The target is the Trm112p-like protein of Giardia intestinalis.

Target sequence: MYLSALGVLACPHCRAPFILSCTALQRDEFTDLHKRAKVSAILTRACWKRILNSCIAGKIAVPEKYALHDSDVVDPEALTDEEVDQFYELLFLQAVVEGELICSGCNKAYEIRNRIPRLTLLS

Starting nanobody, numbered sequentially along the chain: EVQLVESGGGLVQPGGSLTLSCAASGFTFSEFHMAWYRQAPGKKRELVAFIDKLGNTLYMDSVKGRFTISRDNAKNSVYLQMNSLRAEDTAVYYCAAPGSRRPHASWGQGTLVTVSS

Computed backbone of the complex, before any changes:
């Protein structure tokens, strides 16, 4: 599961954001021509706060300038090319291999195994 | 059977401190994440602090820097140190063990914290 998924995933039971507990992380290697566009699509106000909170909980390094707990706003158009590369690596190259997604609202946990979050509660 | 028993609640003045404790049984404590939630009158239950099985922590913004969650796996216990208490911290505090099977069954009975002059 790439960390970009944390920006769009919500608990299927209560729709609250997830907390990530990561026990295995893998860095993938890709060449991508659309880094800025992909980073910009994820760094909406609500999506970044979800990702940041999970990175803090999982001790995943984030760009230092954007590690503020009171500010969840990132302007993608104001990012330097270096900052875009840092966000791209965080969001699209860092994959959670093993871990858990914990609902911050209802306390339900969902396993991440073999890079796949096991979101099975609709039954 | 999972049991979570909170203790340490009470009446405290603003600016005071209080330590909540939660004793856990009925599961392998060291393999589970632990959390504190609170519920103020007329409000939804909300996450206050979280600690994973590796000891990593997360806090809600309004308590960051004032509250500290910790765990002792040898005693099957989780703690919440609350400093610089404010009237808005008045709530019933619940210990929780996140789980995929029975989220509602993984709650304690709660302990009341009242912050008042």
């Amino acid at each position: 599961m790439y960390l970009s998924a944390l920006g769009v995933l919500a608990c299927p039971h209560c729709r609250a954001p997830f907390i990530l507990s990561c026990t295995a992380l893998q860095r993938d290697e890709f060449t991508d021509l659309h880094k800025r566009a992909k980073v910009s699509a994820i760094l909406t106000r609500a999506c970044w706060k979800r990702i940041l909170n999970s990175c803090i909980a999982g001790k995943i390094a984030v760009p230092e300038k954007y590690a503020l707990h009171d500010s969840d706003v990132v302007d993608p158009e104001a990012l330097t090319d270096e900052e875009v590369d840092q966000f791209y690596e965080l969001l699209f190259l860092q994959a959670v291999v093993e871990g858990e997604l914990i609902c911050s609202g209802c306390n339900k946990a969902y396993e991440i195994r073999n890079r796949i979050p096991r979101l099975t509660l609709l039954s | 059977e999972v049991q979570l028993v909170e203790s340490g609640g009470g009446l405290v003045q603003p600016g005071g401190s209080l330590t909540l404790s939660c004793a856990a049984s009925g599961f392998t404590f060291s393999e589970f994440h632990m959390a504190w939630y609170r519920q103020a009158p007329g409000k939804k239950r909300e996450l206050v602090a979280f600690i994973d099985k590796l000891g990593n922590t997360l806090y809600m913004d309004s308590v960051k820097g004032r509250f500290t969650i910790s765990r002792d796996n040898a005693k099957n216990s989780v703690y919440l140190q609350m400093n610089s208490l404010r009237a808005e911290d008045t709530a019933v505090y619940y210990c929780a063990a996140p789980g995929s099977r029975r989220p509602h069954a993984s709650w304690g009975q709660g302990t009341l914290v009242t912050v008042s002059s």

All structures and binding effects described here are computed, not measured.

The first candidate is Asp52→Thr + Gly99→Asn, and its predicted binding outlook is neutral relative to the parent, the best design so far. In the binder's CDR3, Gly99 makes backbone-to-backbone hydrogen bonds with target Asn107 and Ala109; asparagine gives these up and only grazes target Glu100 and Ala109. Position 52, in CDR2, stays at the fringe of the interface. New contacts from binder Tyr37 to target Ser104 and from binder Asn56 to target Ala57 may offset the loss. The starting design remains the parent.

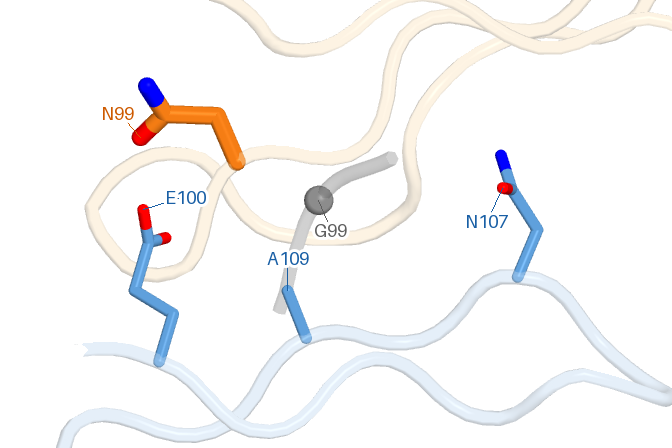
Gly99→Asn beside target Glu100, Asn107 and Ala109, with the old side chain in gray, the new one in orange and target residues in blue. Only one of the repeated predictions is pictured each time, with dashes for its possible hydrogen bonds; the discussion ignores those that don't recur across predictions.

With Thr57→Leu + Ala96→Leu, interaction with the target is expected to be disfavored. Thr57 in CDR2 only brushes target Ile56 and Ala57, and Ala96 in CDR3 does the same at target Asn107. The variant cannot be placed reliably on the target. Leucine may be too bulky at one of these sites, but such faint contacts do not explain the result.

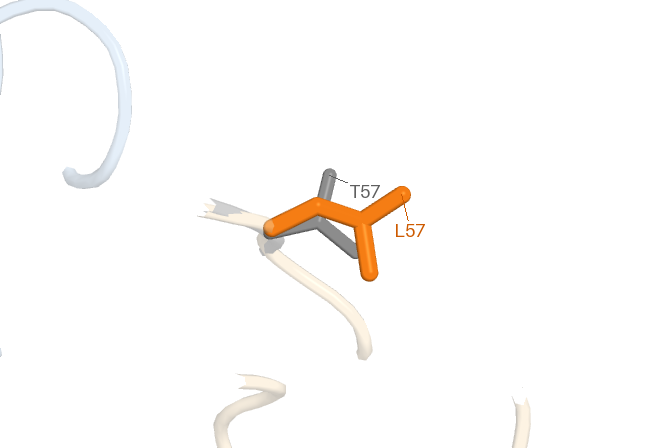
Thr57→Leu, with no target residue near enough to be drawn.

His33→Lys is predicted to weaken binding. This CDR1 histidine hydrogen-bonds to target Glu100 and rests against target Ile102, whereas the lysine variant has no well-defined binding mode. Lysine looks like a natural partner for glutamate, but a flexible charged chain probably cannot replace a compact ring that supplies both a directed hydrogen bond and a packing surface.

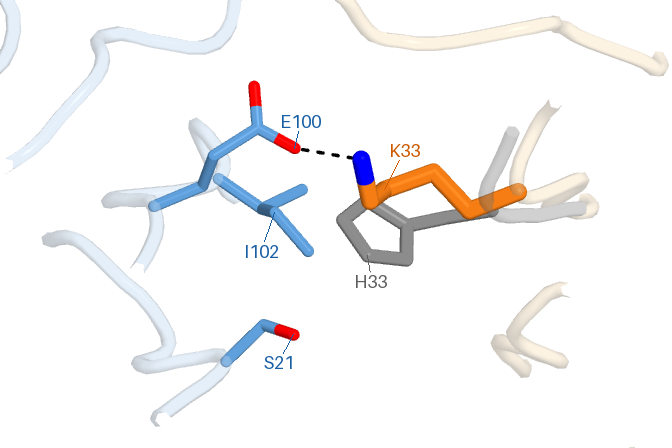
His33→Lys with target Ser21, Glu100 and Ile102.

For the binder carrying Ser106→Thr, modelled association is on par with the parent. Either side chain at this CDR3 position just reaches target Asn107, so the added methyl group appears to have little to do. The substitution is not kept.

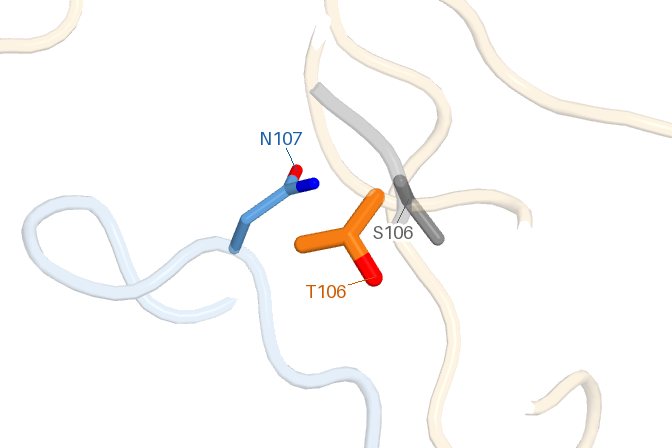
Ser106→Thr next to target Asn107.

Against the target, His33→Ile + Ser100→Asp is predicted to perform far worse than the parent. No trustworthy complex emerges, so any explanation rests on the parent's structure. Isoleucine cannot make the histidine's hydrogen bond to target Glu100. Binder Ser100, in CDR3, lies lightly against target Lys108 and Ala109, and aspartate there may bring negative charge toward that same glutamate. Either substitution, or both, could be responsible.

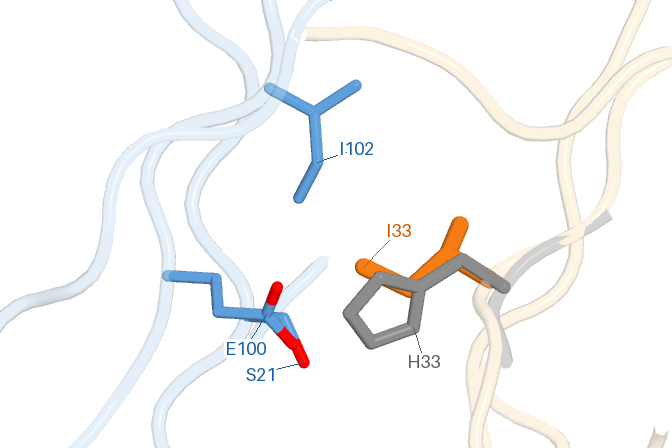
His33→Ile laid onto the parent's pose, with target Ser21, Glu100 and Ile102.

For Asn56→Asp + Pro98→Tyr, the computed binding outlook is strongly negative. Asn56 in CDR2 hydrogen-bonds to target Lys59 and lies along it, while Pro98 in CDR3 sits against target Ile102 and Asn107. Aspartate could in principle pair with the lysine, but the variant finds no convincing orientation. A tyrosine ring may not fit where the proline sits, although this pair does not isolate that effect.

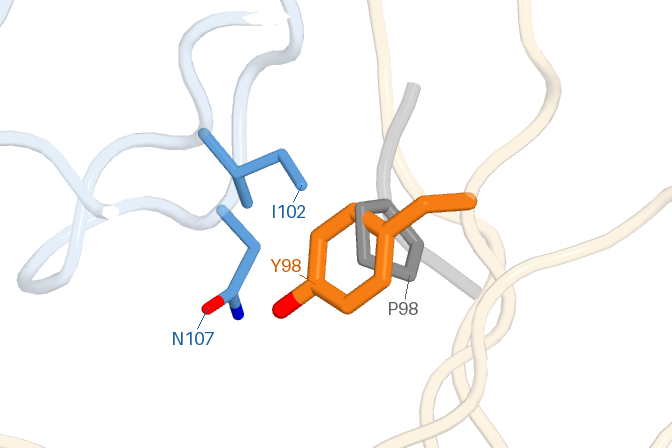
Pro98→Tyr with target Ile102 and Asn107.

With Pro98→His + Ser106→Tyr, the interaction is predicted to be disfavored. Again a larger ring replaces the proline that meets target Ile102 and Asn107, and again the placement of the binder is uncertain. Crowding at position 98 would fit both results, though the tyrosine at 106 also adds bulk near target Asn107.

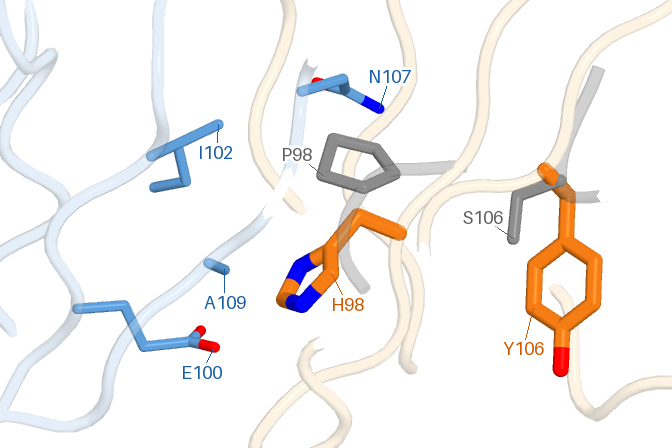
Pro98→His and Ser106→Tyr with target Glu100, Ile102, Asn107 and Ala109.

In the calculations, Leu54→Ile + Gly99→Ser strengthens binding by a large margin, and this candidate becomes the parent. Position 54 in CDR2 has no persistent target contact before or after. Ser99 loses the glycine's backbone hydrogen bonds and only skims target Glu100, Asn107 and Ala109. Its neighbor, binder Ser100, now hydrogen-bonds to target Glu100 through both backbone and side chain, and binder Tyr37 settles against target Ser104. Replacing a flexible glycine may favor a loop shape that presents Ser100 better, but a contribution from Ile54 cannot be excluded.

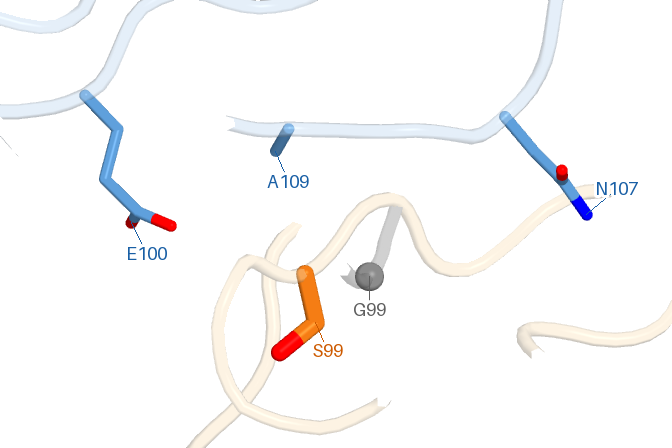
Gly99→Ser with target Glu100, Asn107 and Ala109.

For the binder carrying Asp52→Pro, predicted association is level with the new parent, which stays in place. Both residues make only glancing contact with target Ser21. Elsewhere, binder His33 gains packing against target Glu100 and binder Ser99 gains a backbone hydrogen bond to target Asn107. In exchange, binder Tyr37, Phe50 and Leu58 each lose some packing, and binder Asp61 approaches the like-charged target Asp70. The gains and losses seem to cancel.

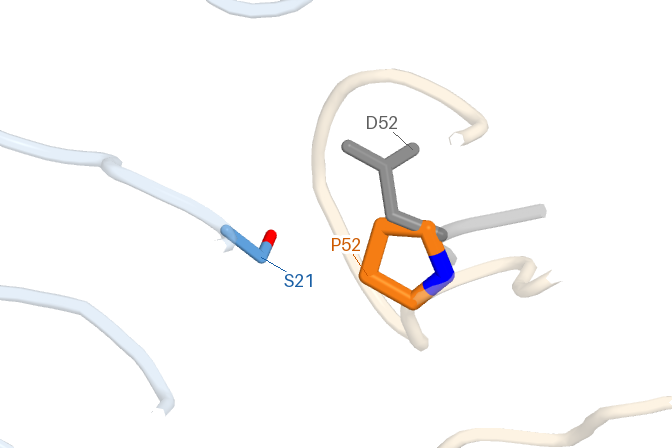
Asp52→Pro beside target Ser21.

The Ser99→Asp variant is expected to perform worse against the target than the parent. Where serine makes only light contact, aspartate puts a carboxylate close to target Glu100, the partner of binder His33 and Ser100. Charge repulsion is the likely cost. The binder's framework also adjusts: Tyr37 exchanges its contacts with target Cys106 for hydrogen bonds to target Ser104 and Asn107, and Leu47 loses a backbone bond to that serine.

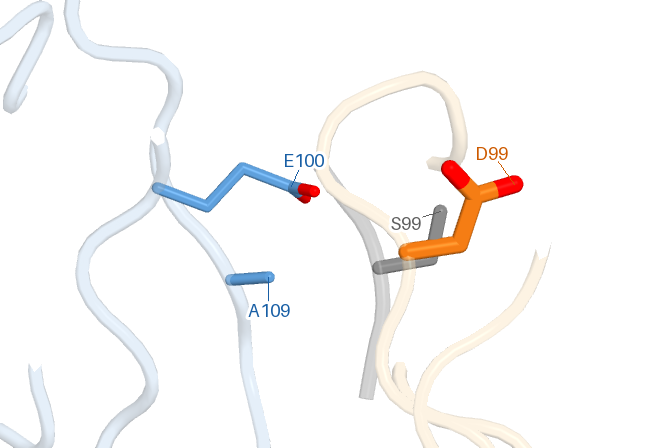
Ser99→Asp with target Glu100 and Ala109.

Asn56→Met + Ala105→Asn has a negative predicted binding outlook. In this parent Asn56 is only loosely associated with target Ala57 and Lys59, and methionine does add packing along the lysine. In CDR3, however, the backbone hydrogen bond from binder Ala105 to target Asn107 disappears, and binder Phe50, Leu58 and Asp61 lose packing against target Ser21, Ser54 and Lys49, respectively. The methionine's contact apparently does not repay these losses.

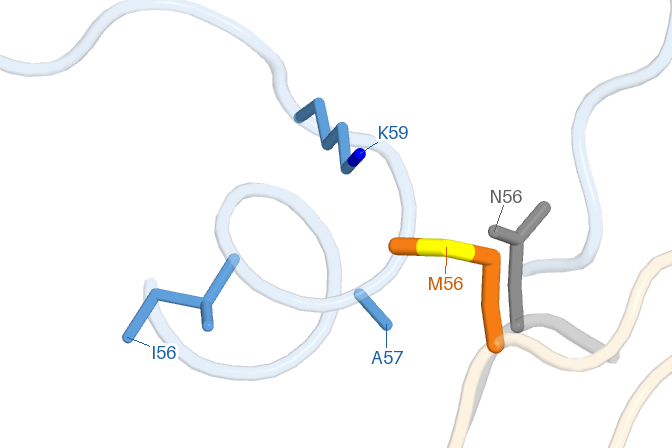
Asn56→Met with target Ile56, Ala57 and Lys59.

With Thr57→Tyr + Ser99→Thr, the modelled interaction is disfavored. Neither new side chain engages: Tyr57 hardly reaches target Ile56 and Ala57, and Thr99 is just as marginal at target Glu100 and Ala109. Binder Tyr37 moves its contacts from target Cys106 to Asn107, while target Ser21 loses packing from binder Phe50 and gains a hydrogen bond to binder Asp52. These mixed changes offer no clear cause.

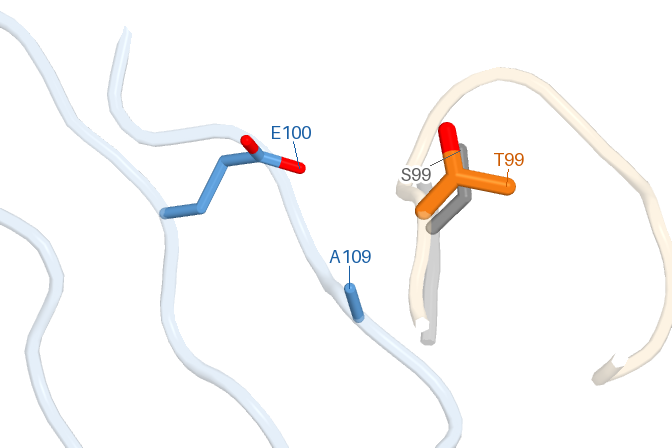
Ser99→Thr with target Glu100 and Ala109.

Phe50→Ile + Ser106→Lys is computed to weaken binding greatly. The CDR2 phenylalanine spans target Ile19, Ser21 and Ile102, whereas isoleucine reaches only Ile102. Binder Lys106 finds no lasting partner. The whole binder shifts, with His33 leaving target Glu100 for Asn107 and Ile102, and Tyr37 releasing target Cys106. Losing the broad aromatic cover over this largely hydrophobic patch is the more plausible cause, though the lysine is not tested separately.

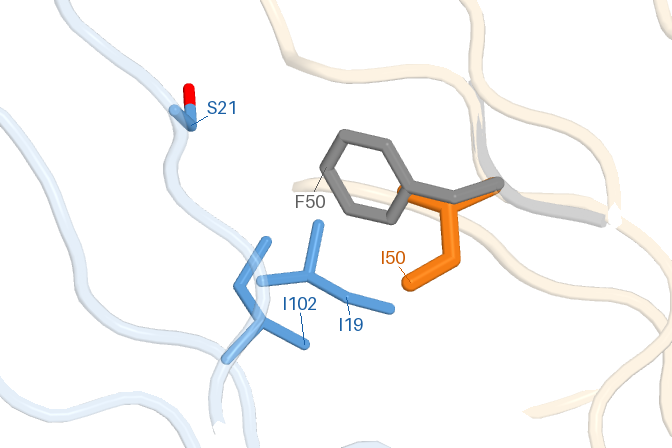
Phe50→Ile with target Ile19, Ser21 and Ile102.

For the binder carrying Pro98→Ser, predicted association is favored over the parent, and the substitution is carried forward. Proline packs against target Ile102 and Asn107 but cannot donate a hydrogen bond. Serine stays against Asn107 and hydrogen-bonds to both its backbone and its side chain. Binder His33 now packs against target Glu100 and Ile102, and binder Tyr37 bonds to the backbone of target Ser104 in place of Cys106, although binder Leu47 loses its own bond to Ser104. A small polar residue seems to suit this site, consistent with the poorer predictions for the candidates containing tyrosine or histidine here.

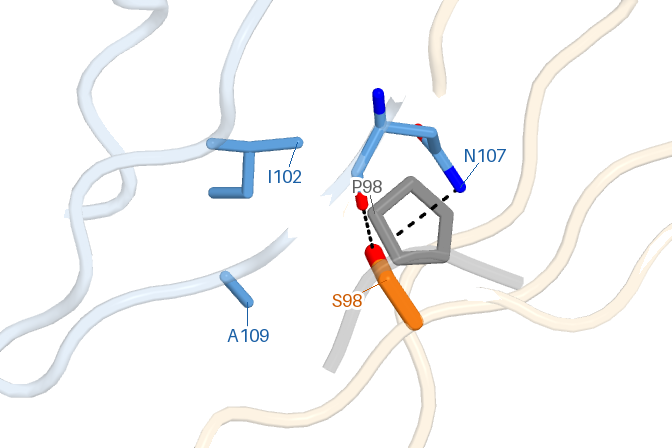
Pro98→Ser with target Ile102, Asn107 and Ala109.

Against the target, Asp52→Ala + Ser100→Thr is predicted to perform worse than this new parent. Binder Asp52 now hydrogen-bonds to target Ser21, which alanine cannot do. Thr100 preserves the serine's packing against target Glu100, Ala109, Tyr110 and Glu111, but loses the backbone and side-chain hydrogen bonds to Glu100, perhaps because its branched side chain alters the local geometry. The bond from binder Asn56 to target Lys59 also goes. Lost hydrogen bonding probably explains the decline, though it cannot be apportioned between the substitutions.

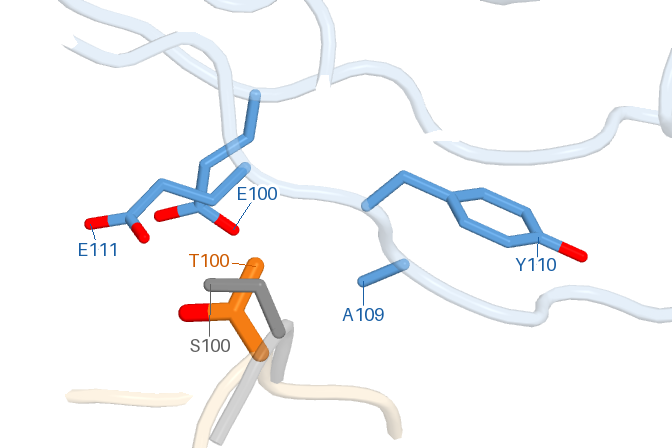
Ser100→Thr with target Glu100, Ala109, Tyr110 and Glu111.

The computed binding outlook for Ala35→Gln is neutral, so the parent is retained. Alanine at this CDR1 position scarcely reaches target Asn107, while glutamine packs against it and forms a hydrogen bond. The backbone of binder Ala97 also bonds to Asn107, but binder Ala96 loses its packing there and binder Ser98 loses its bond to the asparagine's backbone. With Asn107 already well surrounded, new partners appear simply to displace old ones.

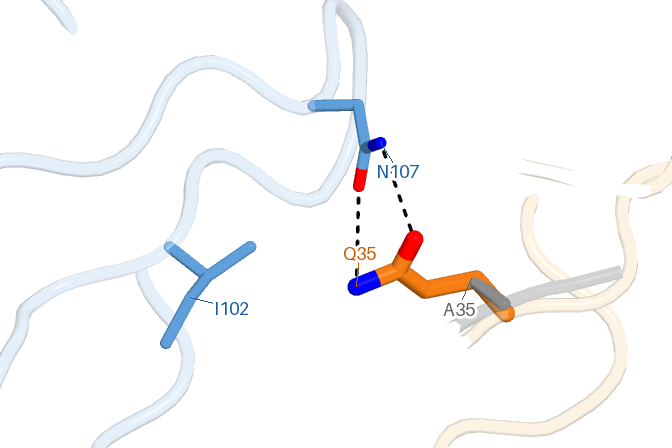
Ala35→Gln with target Ile102 and Asn107.

With Ser99→Asn, the interaction is expected to be essentially unaffected, and serine stays. Both side chains sit at the edge of target Glu100 and Ala109, and an added hydrogen bond from binder Tyr37 to the backbone of target Asn107 brings no evident benefit. This suggests that the serine hydroxyl itself is dispensable at position 99.

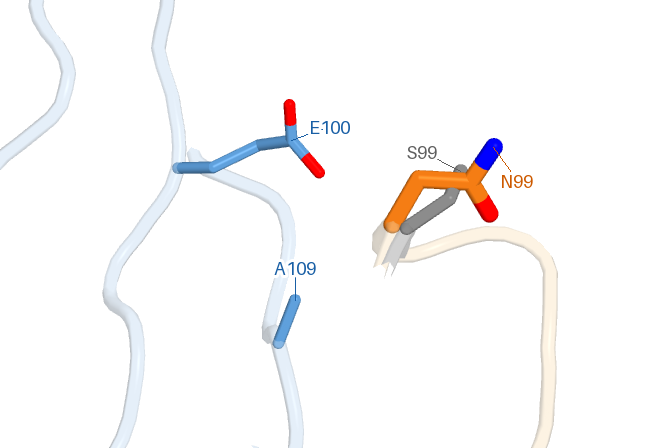
Ser99→Asn with target Glu100 and Ala109.

The best design of the series carries Leu54→Ile + Pro98→Ser + Gly99→Ser. It is predicted to bind far better than the starting nanobody, and its interface is modelled with confidence.

Final sequence: EVQLVESGGGLVQPGGSLTLSCAASGFTFSEFHMAWYRQAPGKKRELVAFIDKIGNTLYMDSVKGRFTISRDNAKNSVYLQMNSLRAEDTAVYYCAASSSRRPHASWGQGTLVTVSS

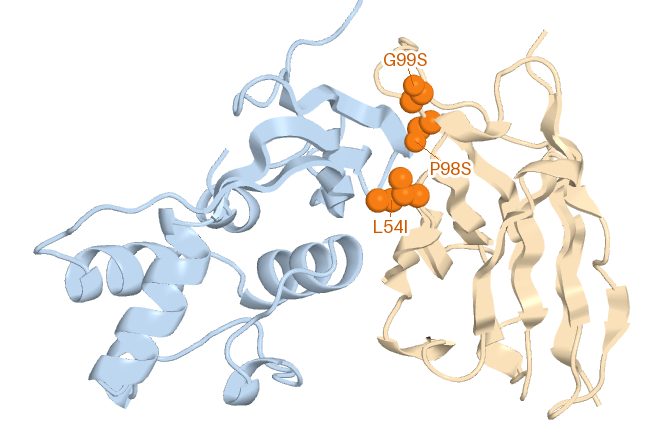
The whole final complex, with the target in pale blue, the binder in pale orange and the side chains that differ from the start as orange spheres.

For this target, the predictions favor a binder that satisfies target Glu100 and Asn107 with hydrogen bonds while covering the hydrophobic patch at target Ile19 and Ile102. Glu100 is best served by histidine at binder position 33 and serine at 100, joined in the final model by a salt bridge from binder Lys53. Asn107 favors a small hydrogen-bonding residue at binder position 98, with binder Tyr37, Ala96, Ala105 and Trp107 around it; serine at 98 is the only substitution shown to improve predicted binding on its own. The hydrophobic patch appears to want an aromatic ring at binder position 50, supported by Leu58. Polar contacts from binder Asp52, Asn56 and Asp61 to target Ser21, Lys59 and Lys49, respectively, round out the interface.

At binder position 99, serine and asparagine do about equally well in the final background, whereas a negative charge beside target Glu100 is disfavored. The predictions also argue against replacing binder His33 and, on the less direct evidence of paired substitutions, against large rings at 98, a smaller side chain at 50, and changes that sacrifice the hydrogen bonds of Ser100. Added bulk at peripheral binder positions such as 57 and 106 brings no predicted gain in any candidate that carries it.